Side-chain replacements in a minibinder against a Flavobacteriaceae tetratricopeptide repeat protein

The target, a tetratricopeptide repeat protein from Flavobacteriaceae: MKTKLTILFFALSSTLMVAQKKLADKFFENYAYIKATELYQEAVKKGDSSEHVLTRLGDCYYNNSKSKEAALWYGKAVNKYKNVNPEYLFKYIQTLRSLGNYEEADKWLAKF

The starting binder, 89 residues long: NLLKKLKRLLEKYFKIHEKLRKKIGKIEEEEQEVEEEIRRNPGGAKRLRRRRRRLKRERKRLAKKLARILKKNFRVFRKYAKAKKKAEA

A model of the two together, with the target as the first chain:
């Protein structure tokens, strides 16, 4: 049986993870994309592959002209989740065009 | 015709936001150079910290502008996609 201390530890760790994600969202909403990137990347290292984190990482890199990184994270989002908000599919297409990858951009445009 | 007009507008928006993203990227590069210089000499870096603050403010201003333009661009993109599907049907 896991002790009451073990259960409390998991509950505190979960609370800290939620607080950290809320902090990343606050930085993002204030256009502090470098700091938001750091916090979202820590979430990914801990196994977070949610649509929210993937698309916010794409946004962070996109807004700082890091087109390769933006394409990576938007690409993960649109390939993992079939119901991604169409605005992110649009942003992925724009990012691919920025990289000169017009063939791939056209393939995703056809799906739009 | 409508499809040609929407395509021209999409290209115009694309050029505008690429210019904004390039400018933001240049500011971020300069911001990182200033940050590194502060790290090398923290005790004598008052002017550099002021420059860093100014660069961060300008980057935030441009990021807000880019967000507004992306929303307009997305609305046009949706119209174009709908018109393109209609023309192909």
């Amino acid at each position: 049986m896991k002790t009451k201390l073990t259960i409390l530890f998991f509950a505190l760790s979960s609370t800290l993870m939620v607080a950290q994600k809320k902090l990343a969202d606050k930085f993002f909403e204030n256009y502090a994309y470098i700091k938001a990137t750091e916090l979202y990347q820590e979430a990914v290292k801990k196994g977070d592959s949610s649509e929210h984190v993937l698309t916010r990482l794409g946004d962070c890199y996109y807004n700082n002209s890091k087109s390769k990184e933006a394409a990576l994270w938007y690409g993960k989002a649109v390939n993992k989740y079939k119901n991604v908000n169409p605005e992110y599919l649009f942003k992925y297409i724009q990012t691919l065009r920025s990289l000169g990858n017009y063939e791939e951009a056209d393939k995703w445009l056809a799906k739009f | 015709n409508l499809l040609k007009k929407l395509k021209r507008l999409l290209e115009k928006y694309f050029k505008i936001h690429e210019k904004l993203r390039k400018k933001i990227g240049k500011i971020e590069e300069e911001e990182q150079e200033v940050e590194e210089e502060i790290r090398r000499n923290p005790g004598g870096a008052k002017r550099l910290r002021r420059r860093r603050r100014r660069l961060k403010r300008e980057r935030k201003r441009l990021a807000k502008k880019l967000a507004r333009i992306l929303k307009k661009n997305f609305r046009v993109f949706r119209k174009y996609a709908k018109a393109k599907k209609k023309a192909e049907a």

The site is mostly helical. Binder helix 1 runs past target Arg97, Ser98, Tyr62, Ser65 and Ile34, making many polar contacts. Binder helix 2 stretches from target Tyr31 to a hydrophobic patch formed by target Phe90, Ile93, Leu109 and Phe112.

All structures and outcomes here are computed predictions, plausible but untested by experiment. Each round makes replacements in the baseline, the best binder so far, which changes only when a variant ranks better.

What does p.Glu28Asp/p.Leu70Glu do to the starting design? Binder Glu28, in helix 1, rests against target Ile34, and binder Leu70, in helix 2, grazes target Tyr62 and Phe90. The variant ranks worse. Asp28 still meets Ile34, while Glu70 forms a salt bridge with target Lys91 but lies near target Glu87. Repulsion may offset the bridge, and helix 1 also loses hydrogen bonds to target Ser67 and Ser98.

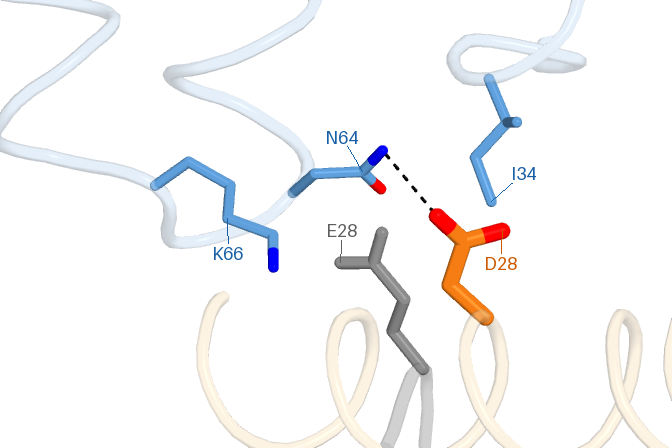
The site of p.Glu28Asp, with the old side chain in gray, the new one in orange, and target Ile34, Asn64 and Lys66 in blue. In every panel, a dashed line is a polar contact in that particular model; some don't hold up in repeat predictions, and the text doesn't count them.

How does p.Glu18Ala/p.Arg21His fare? Both helix 1 residues hydrogen-bond to target Ser98, and Arg21 also bonds to target Ser67 and the Tyr62 backbone. The result is a large predicted loss. Ala18 has no lasting contact, and His21 keeps the Tyr62 bond but misses Ser67 and Ser98. Shorter reach or the lost charges could be responsible.

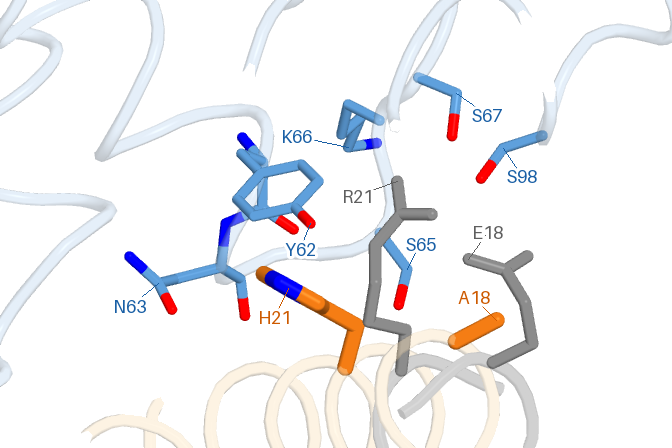
The replacements p.Glu18Ala/p.Arg21His beside target Tyr62, Ser65, Ser67 and Ser98.

What follows from p.Leu66Lys/p.Phe74Gln in helix 2? Binder Leu66 only brushes target Asn63, whereas Phe74 lies against target Pro86, Glu87, Phe90 and Phe112. This design ranks far worse. It cannot be placed reliably on the target, so its contacts are unknown. Losing an aromatic ring from the hydrophobic patch is a plausible cause, though the new lysine may contribute.

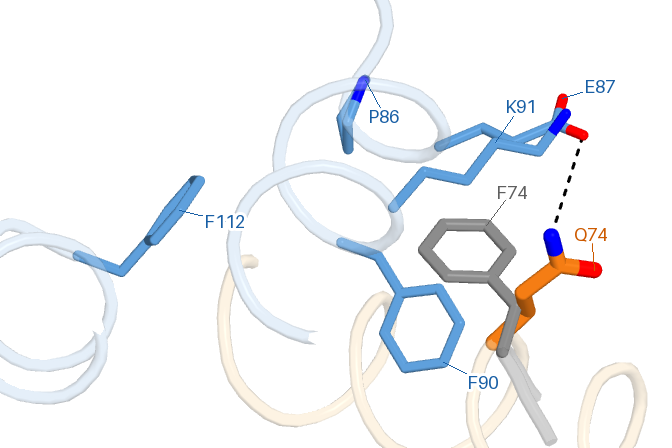
A view of p.Phe74Gln with target Pro86, Glu87, Phe90 and Phe112.

In helix 2, binder Arg59 just reaches target Tyr31, as Leu66 does target Asn63. What comes of p.Arg59Ile/p.Leu66Asp? Predicted binding is reduced. Ile59 finds no stable partner and Asp66 stays marginal, so the local contacts explain little. Elsewhere, binder Glu18 and Glu28 let go of target Ser98 and Ile34, which suggests a shifted pose.

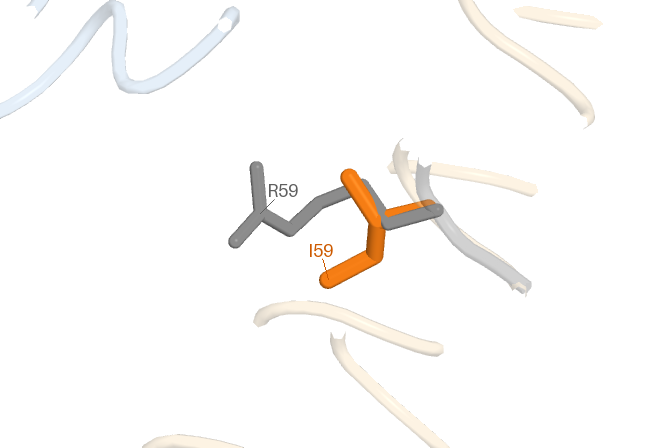
The site of p.Arg59Ile, with the old binder laid onto the new pose and no target residue near enough to draw.

How does p.Glu28Asp/p.Asn73Ile compare with the baseline, where Glu28 touches target Ile34 and Asn73, in helix 2, touches target Phe90? It is expected to be a much weaker binder. No trustworthy arrangement of the complex emerges, leaving no contacts to explain the result or separate the replacements.

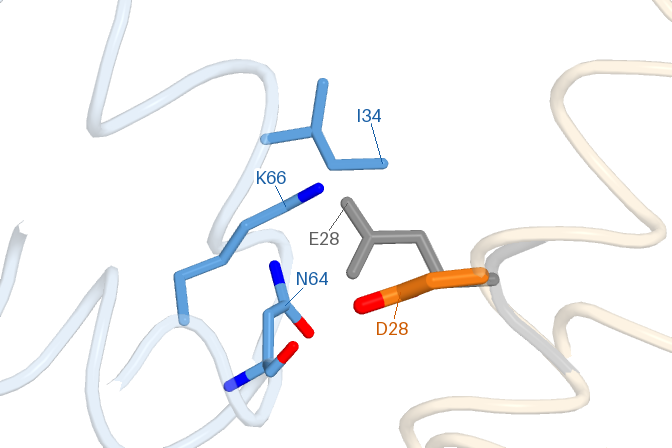
The replacement p.Glu28Asp, laid onto the earlier design's pose, near target Ile34, Asn64 and Lys66.

Binder Phe77, in helix 2, nestles among target Phe90, Ile93, Leu109 and Phe112, and binder Lys85 hydrogen-bonds to the Phe112 backbone. What is the effect of p.Phe77Tyr/p.Lys85Ile? The variant is predicted to bind more weakly. Tyr77 loses Ile93, Ile85 makes no persistent contact, and binder Arg78 leaves Phe112. A hydroxyl may suit this greasy patch poorly, and the lost hydrogen bond may also matter.

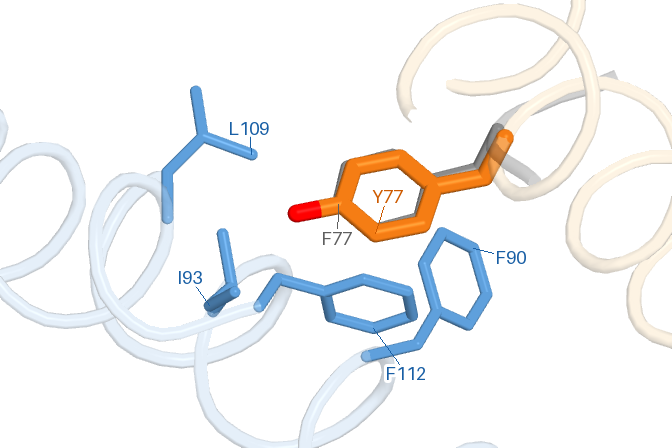
The replacement p.Phe77Tyr among target Phe90, Ile93, Leu109 and Phe112.

What about p.Leu70Trp/p.Phe77Ile, which changes a leucine skimming target Tyr62 and Phe90 along with the ring in the hydrophobic patch? Predicted binding falls sharply. Trp70 lies against target Phe90 and Lys91, but Ile77 retains only Phe90, and binder Phe74 and Arg78 lose target Phe112. The added bulk apparently cannot make up for a poorly covered patch, and might itself displace the helix.

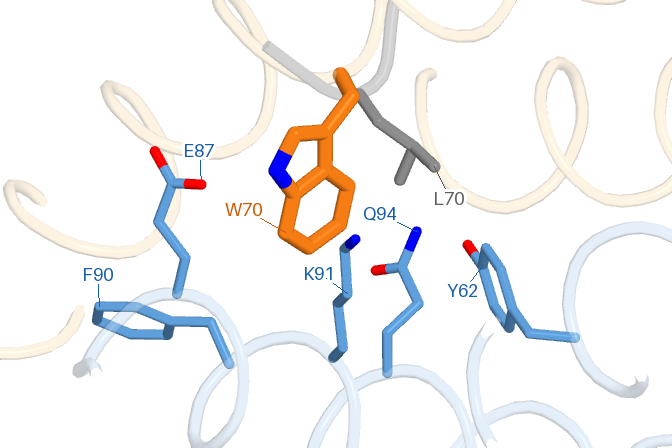
A view of p.Leu70Trp with target Tyr62, Glu87, Phe90, Lys91 and Gln94.

In helix 1, binder Phe14 leans on target Arg97 and Ser98, and binder Glu18 bonds to that serine. Where does p.Phe14Tyr/p.Glu18Asp rank? It ranks worse than the baseline. Tyr14 keeps only Ser98, and neither Asp18 nor binder Arg21 bonds to it. Aspartate may be too short for this polar network, although the lost Arg97 packing is another candidate.

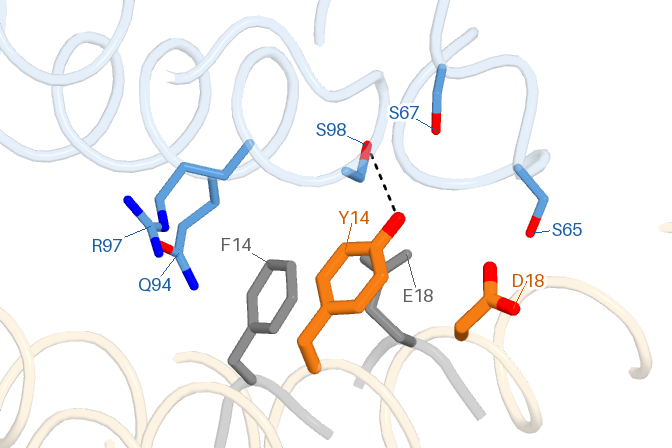
The replacements p.Phe14Tyr/p.Glu18Asp near target Ser65, Gln94, Arg97 and Ser98.

What happens with p.Arg21Trp/p.Lys85Glu? Binder Arg21 bonds to target Tyr62, Ser67 and Ser98, and binder Lys85 to the backbone of target Phe112. The predicted loss is large. Trp21 keeps the Tyr62 bond and contacts target Ser65 and Ser67, but the serine bonds vanish and Glu85 disengages. Each replacement removes a positive, flexible hydrogen-bond donor, and either could account for the loss.

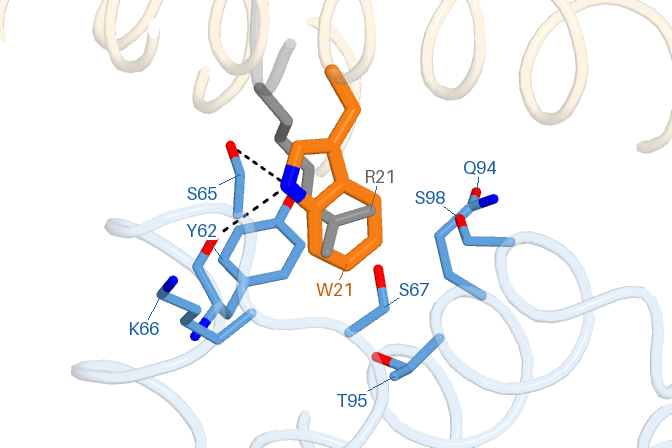
The site of p.Arg21Trp, with target Tyr62, Ser65, Ser67 and Ser98.

Binder Ile24, in helix 1, sits at the fringe of target Asn63 and Asn64, while binder Lys60, in helix 2, lies along target Asn30 and Tyr31. What does p.Ile24Tyr/p.Lys60Ile bring? Predicted binding is improved, and this design becomes the baseline. Tyr24 hydrogen-bonds to the target Tyr31 backbone and settles against target Tyr33 and Asn64. Ile60 keeps Tyr31, and binder Phe14 gains target Gln94. Tyrosine probably spans a gap that isoleucine leaves open, but the gain belongs to the pair.

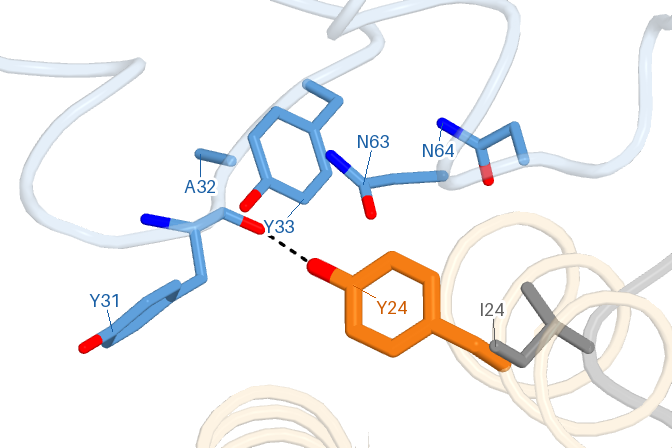
The replacement p.Ile24Tyr beside target Tyr31, Tyr33, Asn63 and Asn64.

How does this baseline respond to p.Phe74Leu/p.Phe77His, at the rings that cover the hydrophobic patch and target Pro86 and Glu87? The variant is predicted to bind far more weakly. Leu74 loses Pro86 and Glu87, while His77 keeps all the neighbours of the old ring. Leucine's shorter reach and histidine's polarity are both likely costs, since touching the same residues need not mean suiting them.

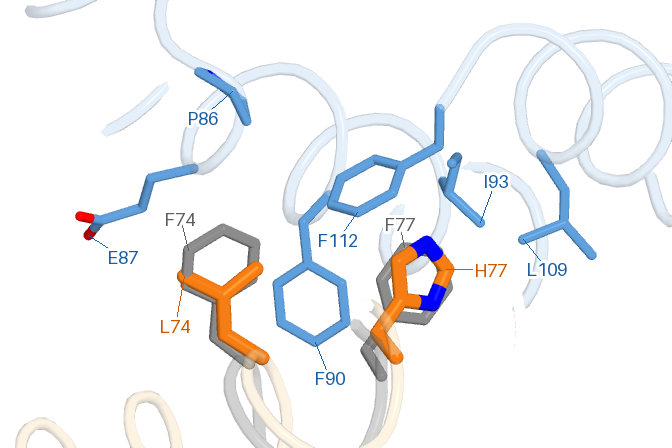
The replacements p.Phe74Leu/p.Phe77His with target Pro86, Glu87, Phe90, Ile93, Leu109 and Phe112.

Binder Arg21 now bonds to the target Tyr62 backbone and rests on target Tyr62 and Asn63, while binder Lys22 grazes target Ser65. What does p.Arg21Lys/p.Lys22His change? Predicted binding is essentially unchanged, and the baseline stays. Lys21 touches Tyr62 without the hydrogen bond, His22 remains peripheral, and binder Leu70 gains Tyr62. A long, positive side chain may matter more at position 21 than any particular bond.

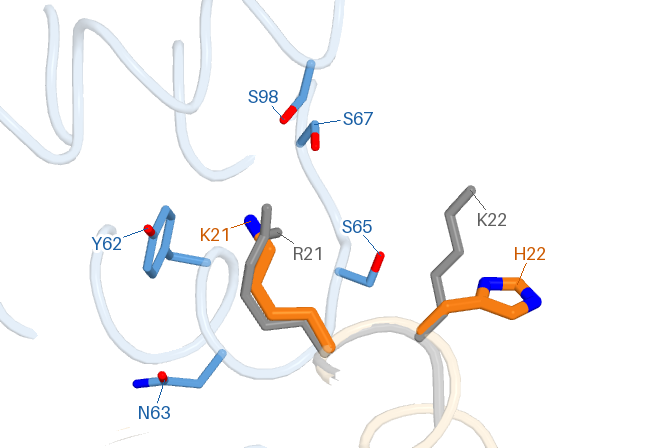
A view of p.Arg21Lys/p.Lys22His with target Tyr62, Asn63 and Ser65.

What results from p.Asn73His/p.Phe74Tyr? Binder Asn73 meets target Phe90, and binder Phe74 meets target Pro86, Glu87, Phe90 and Phe112. The design ranks better and is carried forward as the baseline. His73 reaches target Gln94 as well as Phe90, Tyr74 preserves the old ring's contacts, and binder Lys22 closes on target Ser65. Broader packing with the aromatic ring retained may explain the gain, though neither replacement is tested alone.

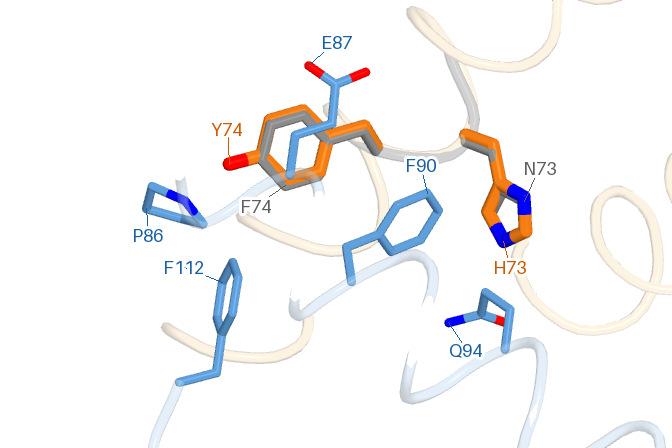
The replacements p.Asn73His/p.Phe74Tyr beside target Pro86, Glu87, Phe90, Gln94 and Phe112.

Binder Ala63, in helix 2, faces target Tyr31, and binder Phe77 occupies the hydrophobic patch. How does p.Ala63Leu/p.Phe77Ile turn out? A much weaker binder is expected. Leu63 adds target Tyr33, but Ile77 misses target Ile93, and binder Glu35 loses its salt bridge to target Lys35, which binder Arg39 now approaches. A branched chain probably fills the patch less well than a flat ring, and the like charges may add a penalty.

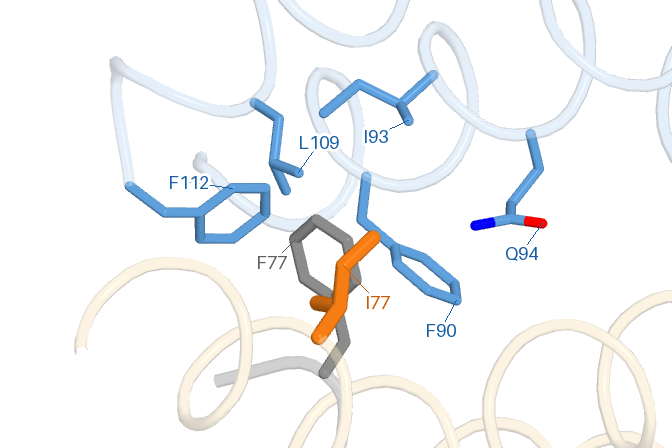
The site of p.Phe77Ile, with target Phe90, Ile93, Leu109 and Phe112.

What is the outcome of p.Glu11Ser/p.Phe77Leu? Binder Glu11, in helix 1, forms a salt bridge with target Arg97, and binder Phe77 again starts in the patch. The variant ranks far worse. Ser11 has no regular partner, Leu77 falls short of target Ile93, and binder Ala81 leaves target Phe112. Hydrophobicity alone seems insufficient at position 77, though the missing bridge could share the blame.

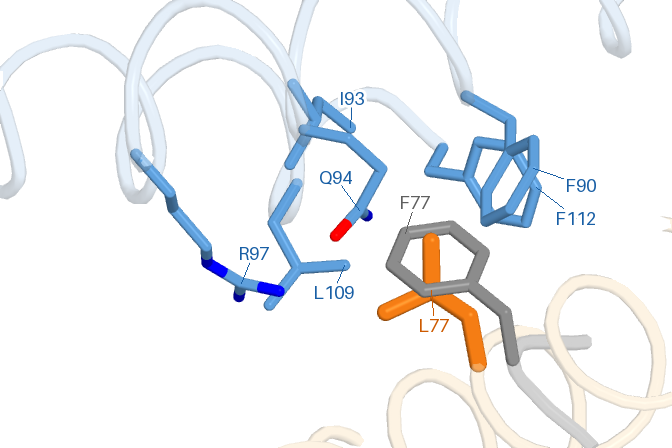
The replacement p.Phe77Leu among target Phe90, Ile93, Arg97, Leu109 and Phe112.

Binder Tyr74 covers target Pro86, Glu87, Phe90 and Phe112, and binder Lys85 bonds to the Phe112 backbone. Where does p.Tyr74Gly/p.Lys85Ile lead? Predicted binding is greatly reduced. Gly74 scarcely reaches Phe90, and Ile85 holds nothing steadily. Glycine removes the ring's packing surface and tends to destabilize helices, which probably compounds the lost hydrogen bond.

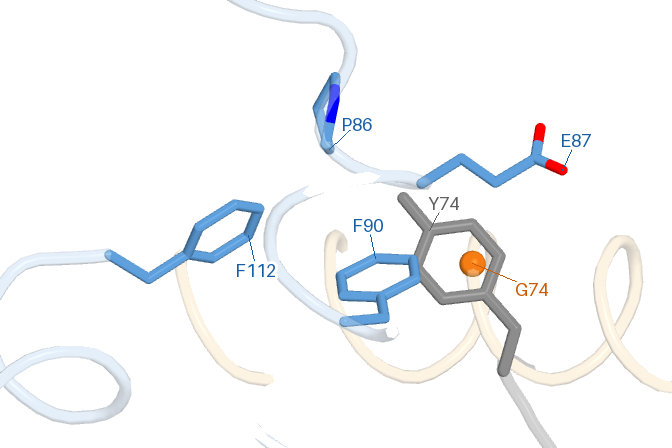
A view of p.Tyr74Gly with target Pro86, Glu87, Phe90 and Phe112.

What does p.Glu28Asp/p.Leu70Glu do to the present baseline? Binder Glu28 now lies along target Ala32 to Ile34, bonding to that backbone and to target Asn64, and binder Leu70 rests on target Phe90 and Lys91. The variant ranks about the same and is not kept. Asp28 retains Ile34 and Asn64, Glu70 again pairs with Lys91 near target Glu87, and binder Tyr24 gains Asn64. The interface acquired since the first round may cushion these replacements, but the contacts do not settle why.

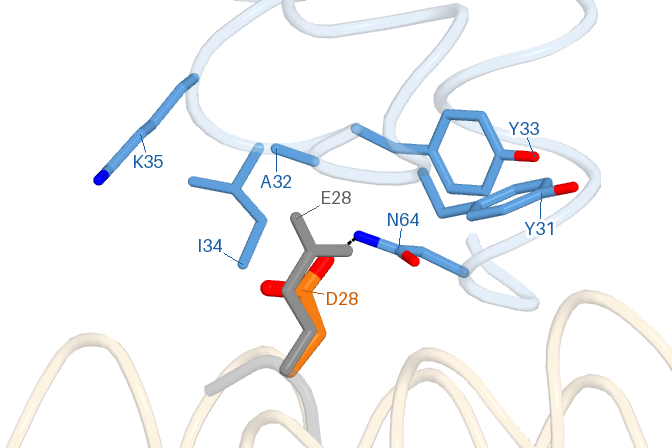
The replacement p.Glu28Asp beside target Ala32, Tyr33, Ile34 and Asn64.

How does p.Arg21Leu/p.Lys84Met fare? Binder Arg21 bonds to the target Tyr62 backbone and touches target Asn63 and Ser65, while binder Lys84, in helix 2, meets target Leu109. The result is a predicted loss. Leu21 keeps those neighbours but trades the Tyr62 bond for a backbone bond to Ser65, and Met84 drifts from Leu109. This fits a preference for positive charge at position 21, though position 84 may contribute.

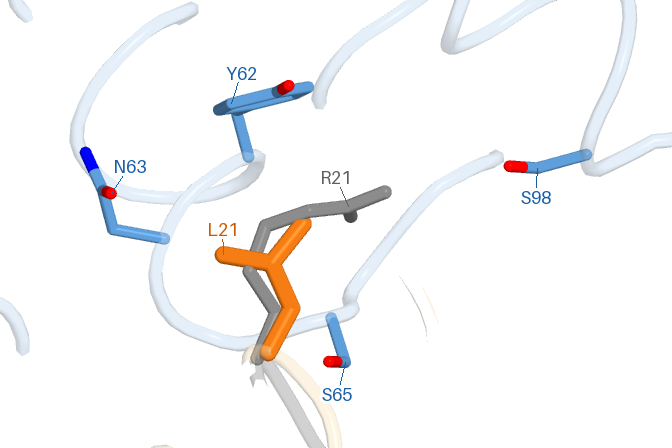
The site of p.Arg21Leu, with target Tyr62, Asn63, Ser65 and Ser98.

The best design overall carries p.Ile24Tyr/p.Lys60Ile/p.Asn73His/p.Phe74Tyr. It is predicted to bind more tightly than the start, and its interface is modelled with confidence.

Its sequence: NLLKKLKRLLEKYFKIHEKLRKKYGKIEEEEQEVEEEIRRNPGGAKRLRRRRRRLKRERIRLAKKLARILKKHYRVFRKYAKAKKKAEA

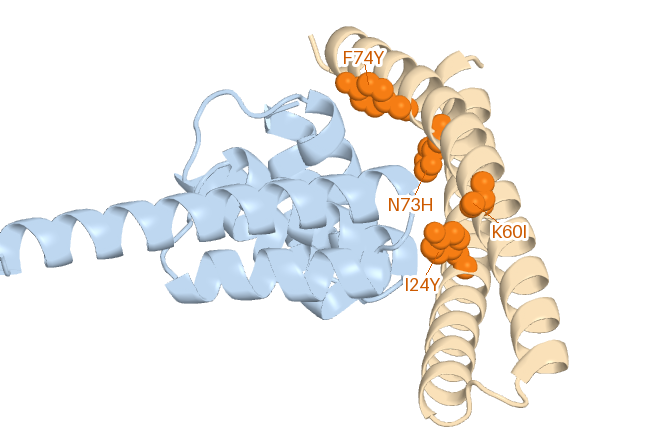
The whole final complex, with the target pale blue, the binder pale orange and the side chains that differ from the start as orange spheres.

Because replacements come in pairs, the preferences at single positions are inferences. The predictions most consistently favor aromatic rings over the target's hydrophobic patch: phenylalanine at binder position 77 and tyrosine or phenylalanine at 74, with histidine at 73 accompanying the tyrosine. Every variant lacking Phe77 ranks worse, whether it carries tyrosine, histidine, leucine or isoleucine, as does every variant without a ring at 74. Near target Tyr31 and Tyr33, they favor binder Tyr24 together with Ile60.

On the polar surface, the predictions favor arginine or lysine at binder position 21 over histidine, tryptophan or leucine. They also favor keeping binder Glu11 opposite target Arg97, Glu18 opposite target Ser98, and Lys85 at the backbone of target Phe112. They offer no reward for shortening these polar side chains, or for placing an acid at binder position 70, where a salt bridge to target Lys91 comes with a like charge nearby.